# Fitting a nanobody to a DUF3795 protein

How can one binder satisfy both helices, with their mix of oily and charged side chains, and a strand whose backbone needs hydrogen-bond partners? That is the chemical problem at this site on a DUF3795 domain-containing protein from a Candidatus Acetothermia bacterium.

Target: MDARAHVQRGPGNVRGLTQDPCNLCGKKGERRCPALDRWICSTCCGKERGRTIRCLPDCPYLLEAEARWRERRSRELQEAWAAWEKKNPELPWSYIWALGEILATFLHKNFATDAEVEQALSDLDQALSPIVIISAAPSPLGKTLSAALVPLVREGKADGEKLRQAARALGEWLSSWRIPEDNRRFVRALLGTFPPQKEEPSLIIRP

Starting nanobody, the first reference: QVQLQESGGGLVQPGGSLRLSCAASGTSGRTATMGWYRQAPGKERELVASITFFGVTKYAESVEGRFTISRDNVKNTLYLQMNSLKPEDTAMYYCRDFYSNSWGQGTQVTVSS

In silico complex, binder last:
Amino acid sequence: MDARAHVQRGPGNVRGLTQDPCNLCGKKGERRCPALDRWICSTCCGKERGRTIRCLPDCPYLLEAEARWRERRSRELQEAWAAWEKKNPELPWSYIWALGEILATFLHKNFATDAEVEQALSDLDQALSPIVIISAAPSPLGKTLSAALVPLVREGKADGEKLRQAARALGEWLSSWRIPEDNRRFVRALLGTFPPQKEEPSLIIRP
Amino acid sequence: QVQLQESGGGLVQPGGSLRLSCAASGTSGRTATMGWYRQAPGKERELVASITFFGVTKYAESVEGRFTISRDNVKNTLYLQMNSLKPEDTAMYYCRDFYSNSWGQGTQVTVSS
């Protein structure tokens, strides 16, 4: 006998209204995860973000959960970067800031963790190397970042060595900034520091 | 807080040229995407052109090929070279730093025969 047929009747017994079990832990399901297309509880949603769940960047549950954290992380980042700049005034700070802006642009459209951003910065440094380096294939975020920035260096619009220095410095600093409890600490900070810009109609990009 | 000051506006005949400048000061050394906006009487403020720190530019379709945005990251100055000016380019022009959401006071451009 089909269990679905039995639970399709009566208001108090209709399955799937609000209480399908969490696909990850079996407790009460509270939301339908857009990335998994399954019911999950709020605890598993938060805990598995960036681990077993590749959240959609526009997921309403992700955005709601991150709203206060993005603001808080942004303040923490700006304070930490001010202290870092004071101790290291020789670093190319305009390049570091601009690199953060570009990362945020991609991170608003592509879900990523702090580890993935750290890898993308390493991928960019390698892509800008004046010598051929044989290494593992770059990550998807690293490919995207390099595709945006390497042509600007080749066209003389950006100083390649300053950009490499910025990528290395930020990657090393980011490694120390990460905490196990929040695998998106830096990502949230960037998203709060560089919120999405309203898209303007009829803009023409000129290389 | 970034502070922005525009200059270079004025009265010019159709087909003429002007160069707008925008000096940025304040929390200096940190530059983000910047842009020029304009607002004609009775119209909403519209983006004319934008430029990233690395020089990637975008233009409104109405000004493509006539206007050129540029920046000098050493002087912290944003420019708009406006050529082949038309009466419909008449507006108050504003400089903006996108992420501090700072605006200048504006400079008037009037294209009139």

All structures and binding effects here are computed estimates that await experimental testing. Numbering is sequential along each chain, and every swap is in the binder.

## Design 1

What does T31Q/T33P/F54R/T57S do?

Prediction: A large loss, with no reliable pose. In the reference, binder F54 nestles among target Y95, A98, I102, L149, L152 and A158, while binder T33 hydrogen-bonds to target E101. Arginine brings charge to an oily pocket and proline lacks hydrogen-bond donors, so either could contribute.

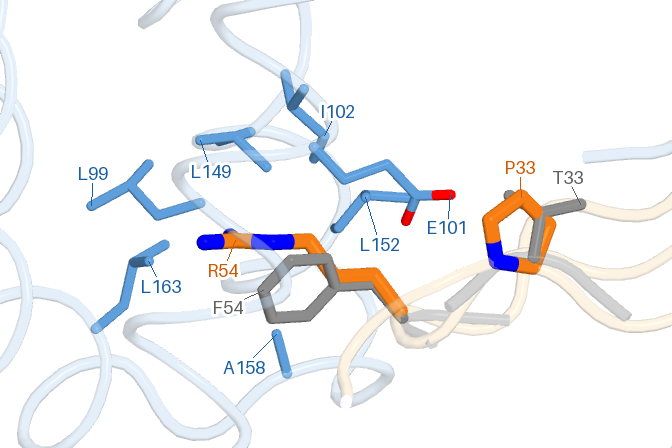
F54R and T33P near target E101, I102 and L149, with old side chains gray, new ones orange and target residues blue. Each close-up shows one of several predicted models, with close polar atoms joined by dashes; the text counts only contacts that most of the models share.

## Design 2

How does G29D/G55E/Y59R/R96L compare?

Prediction: It probably ranks worse. Binder D29 gains a backbone hydrogen bond to target S94, but binder positions 57 and 59 lose theirs to target R206 and I204. Weakened strand pairing may outweigh the new bond.

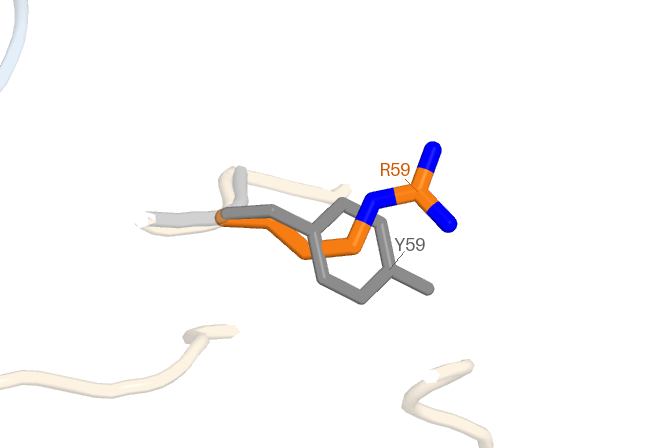
The Y59R swap in close-up.

## Design 3

What follows from F54R/T57H/K58L/Y99V?

Prediction: This is computed to be highly unfavorable, and no dependable pose emerges. Arginine again replaces the pocket phenylalanine, while valine removes a ring lying against target E101, F194 and Q197. The swaps at 57 and 58 also alter the strand-pairing segment, so the cause stays unresolved.

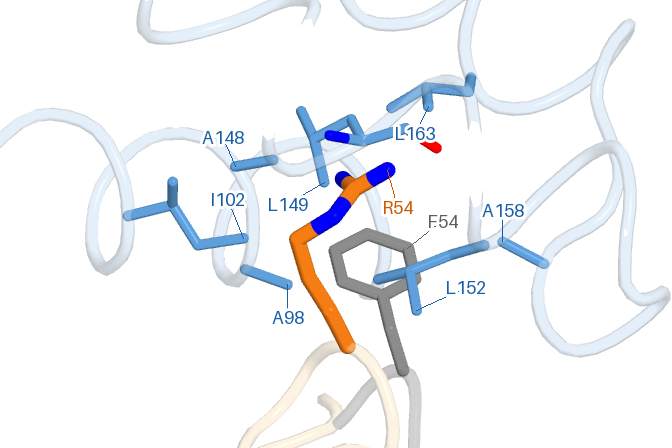
F54R beside target I102, L149 and L152.

## Design 4

And G29I/T31D/T33L/V56S, across CDR1 and CDR2?

Prediction: It ranks far worse, with an uncertain placement. Leucine cannot reproduce the side-chain hydrogen bond from binder T33 to target E101, and isoleucine adds bulk beside target W93 and S94. Both are plausible costs, though neither is isolated.

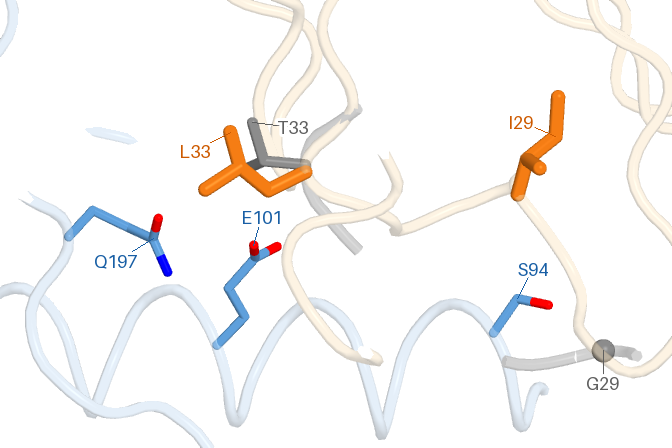
T33L and G29I with target S94, E101 and Q197.

## Design 5

What does G29S do alone?

Prediction: It is predicted to strengthen binding and becomes the reference. Glycine grazes target W93 and S94 in CDR1's corner of the site; serine also brushes target E85 and W97. A small polar side chain may suit this edge, although such light contacts explain little.

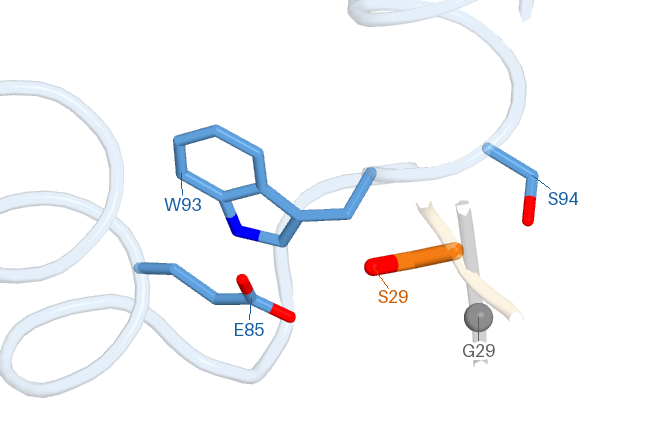
G29S beside target E85, W93 and S94.

## Design 6

What happens when F54Y adds a hydroxyl?

Prediction: A large loss, leaving no credible pose. This single swap shows how selective the pocket around CDR2 is. Target I102, L149 and L152 offer no side-chain hydrogen bonds, so the hydroxyl probably crowds them or is buried unpaired.

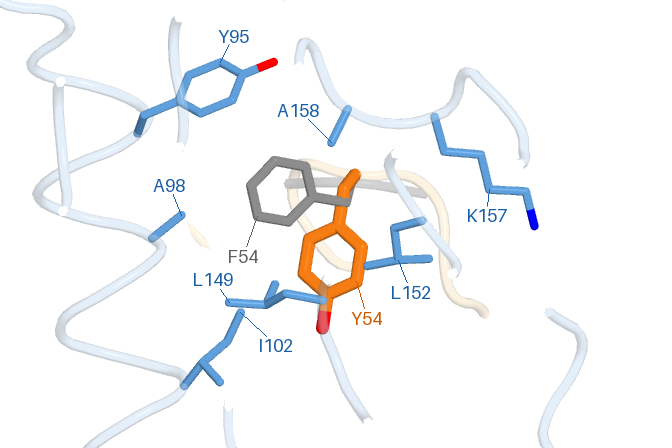
F54Y among target Y95, I102, L149 and L152.

## Design 7

And the same chemistry next door, F53Y?

Prediction: A gain, making this the reference. Either ring rests against target S94, Y95 and A98, and binder E61 loses some contact with target S202, so the contacts do not explain the improvement. Perhaps this position leaves the hydroxyl access to water.

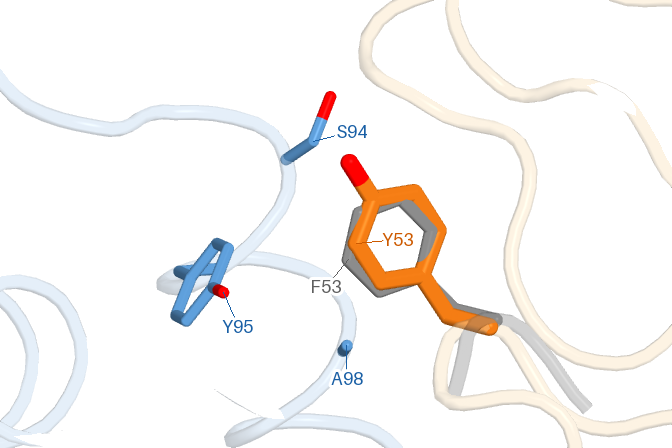
F53Y with target S94, Y95 and A98.

## Design 8

Where does R30K/F54I/Y59P/F98W land?

Prediction: It ranks far worse, without a trustworthy pose. Branched isoleucine may fill the pocket poorly compared with a flat ring. Proline at binder 59 also lacks the backbone NH useful for pairing with target I204.

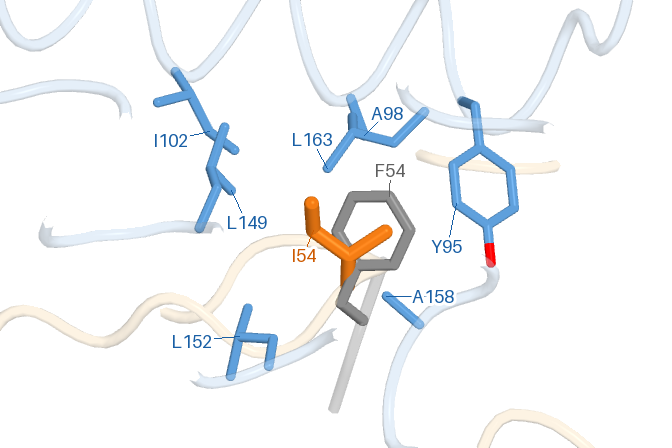
F54I among target Y95, I102, L149 and L152.

## Design 9

What comes of S28T/R30S/A32V/F98V?

Prediction: The set is computed to be favorable, and all four swaps enter the reference. Binder V32 reaches target W97 and A98 as well as E101, which alanine already touched. Binder S30 and V98 stay against target W97 and Q197 respectively, while T28 has no lasting contact. Fuller helix packing may offset lost hydrogen bonds to target W97, E101 and Q197, but no swap earns individual credit.

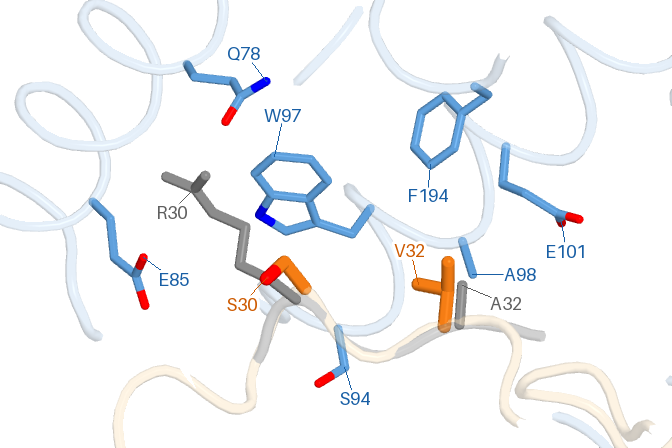
A32V and R30S near target W97, A98 and E101.

## Design 10

How does S30L/G55Y/Y59W/Y99S fare?

Prediction: It is predicted to weaken binding greatly, and the pose is unresolved. Serine cannot cover target E101, F194, P195 and Q197 as binder Y99 does. The other swaps all add bulk, so crowding may contribute too.

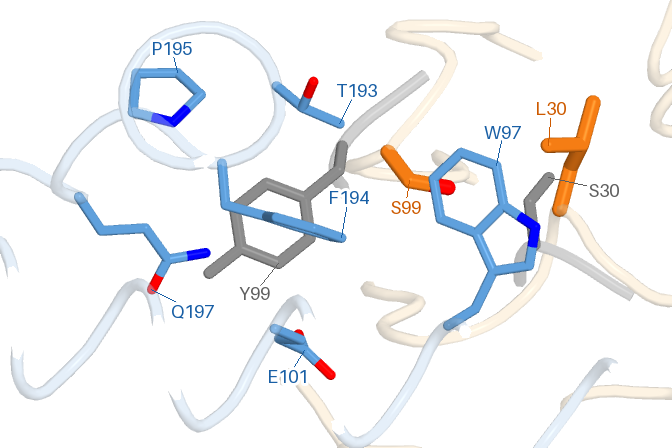
Y99S and S30L with target W97, E101, F194 and P195.

## Design 11

What changes with Y59H?

Prediction: The ranking is essentially level, and the reference stays. Histidine gives up tyrosine's contact with target R206 but keeps the backbone hydrogen bond to target I204, suggesting that the main chain matters more here.

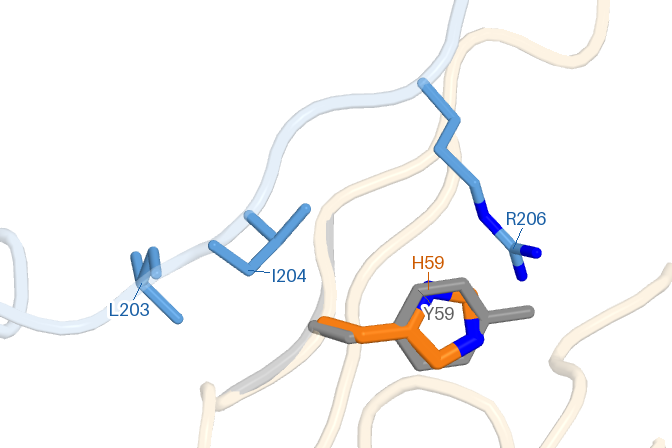
Y59H beside target L203, I204 and R206.

## Design 12

What about S29L/S30F/V56D/V98K?

Prediction: A large loss. Binder 29 and 30 disengage from target W93, S94 and W97, and binder V32 leaves target W97 and A98. New contacts, including binder D56 against target L152, apparently cannot compensate. The larger side chains may displace CDR1.

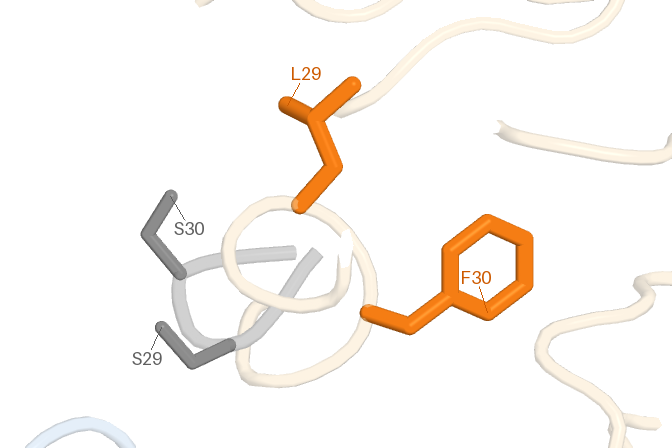
S29L and S30F in close-up.

## Design 13

What is the effect of S30R/Y53F/F54L/V56Y?

Prediction: It ranks worse. Binder L54 retains target Y95, A98 and L152 but misses I102, L149 and A158, suggesting an underfilled pocket. Binder Y56 adds a hydrogen bond to the backbone of target A148, to no net benefit. Undoing the favorable F53Y may also cost something.

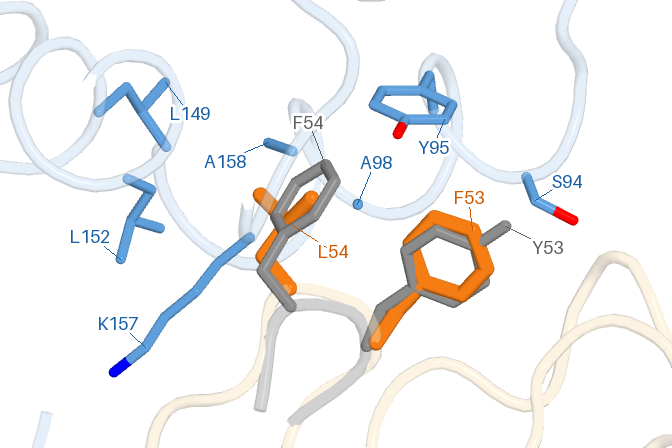
F54L and Y53F near target Y95, A98, L149 and L152.

## Design 14

Does V56L shift the ranking?

Prediction: No appreciable change, so valine stays. It only skims target R206, and leucine finds no consistent partner. Extra hydrocarbon seems to offer little at this CDR2 position.

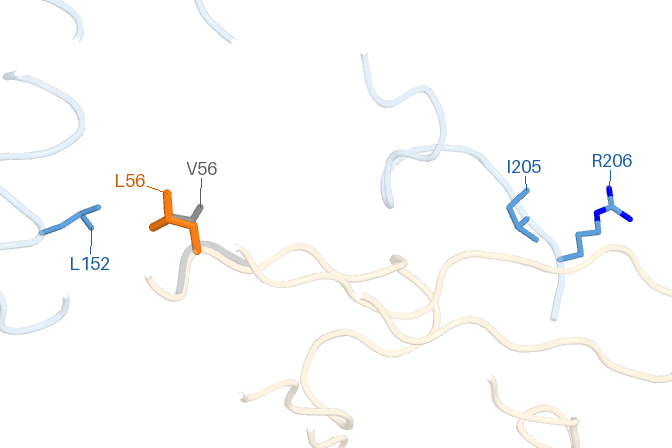
V56L near target L152, I205 and R206.

## Design 15

What does S29V do?

Prediction: It is computed to be strongly unfavorable, with no convincing pose. Binder S29 sits against target W93 and makes a backbone hydrogen bond to target S94. Branched valine may disturb that fit, consistent with the losses in designs carrying isoleucine or leucine here.

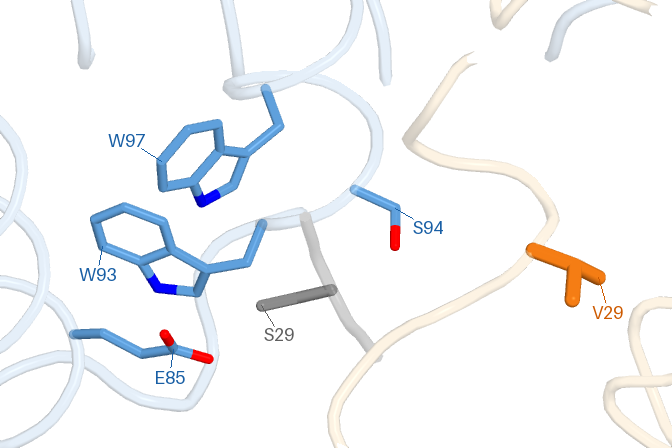
S29V with target E85, W93, S94 and W97.

## Design 16

How does Y59Q compare?

Prediction: It ranks about the same and is not adopted. Like histidine, glutamine loses contact with target R206 while preserving the backbone bond to target I204. An aromatic ring appears dispensable if the pairing survives.

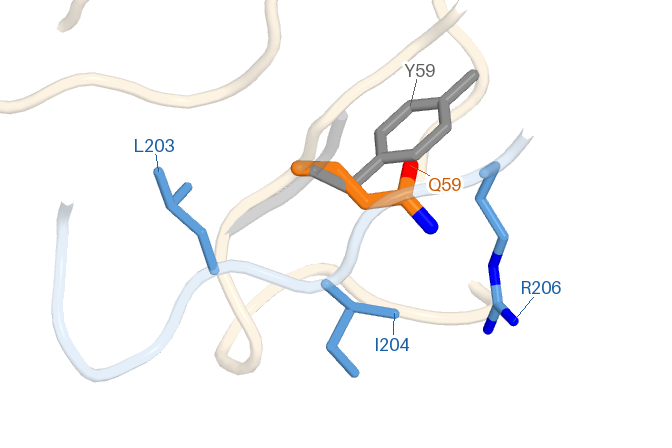
Y59Q beside target L203, I204 and R206.

## What the target wants

Design 9 is the best overall. It carries S28T/G29S/R30S/A32V/F53Y/F98V, has a confidently modelled interface and is predicted to bind far better than the start.

Final sequence: QVQLQESGGGLVQPGGSLRLSCAASGTTSSTVTMGWYRQAPGKERELVASITYFGVTKYAESVEGRFTISRDNVKNTLYLQMNSLKPEDTAMYYCRDVYSNSWGQGTQVTVSS

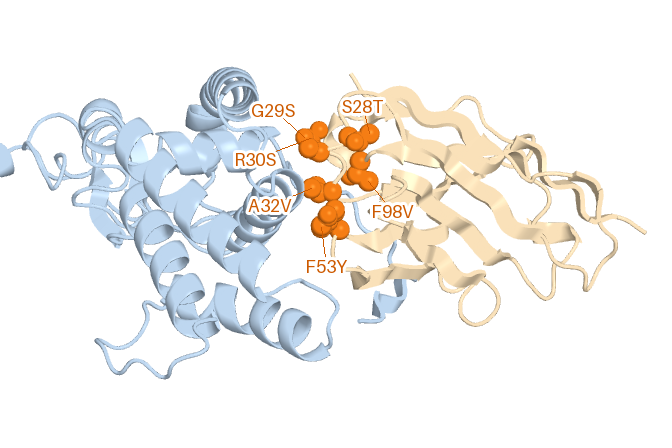
The final complex, with the target pale blue, the binder pale orange and changed side chains as orange spheres.

On the helices, the predictions favor phenylalanine at binder 54 to fill the hydrophobic pocket, tyrosine at 53 beside it, and small, polar serine at 29. Binder S30 and V32 are favored as part of a set. Binder T33 supplies a hydrogen bond to target E101, and binder Y99 a broad ring against target F194 and P195, though neither is tested alone.

Along the strand, the predictions favor backbone pairing from binder 57, 59 and 61 to target R206, I204 and S202, flanked by salt bridges from binder K58 to target E199 and binder E64 to target R206. Tyrosine, histidine and glutamine serve about equally at binder 59.

The clearest things to avoid are a hydroxyl on the binder's ring at 54 and valine at 29. Combined swaps also argue, less directly, against charged or aliphatic replacements at 54, larger hydrophobic residues at 29, shrinking 99 and disrupting the strand pairing.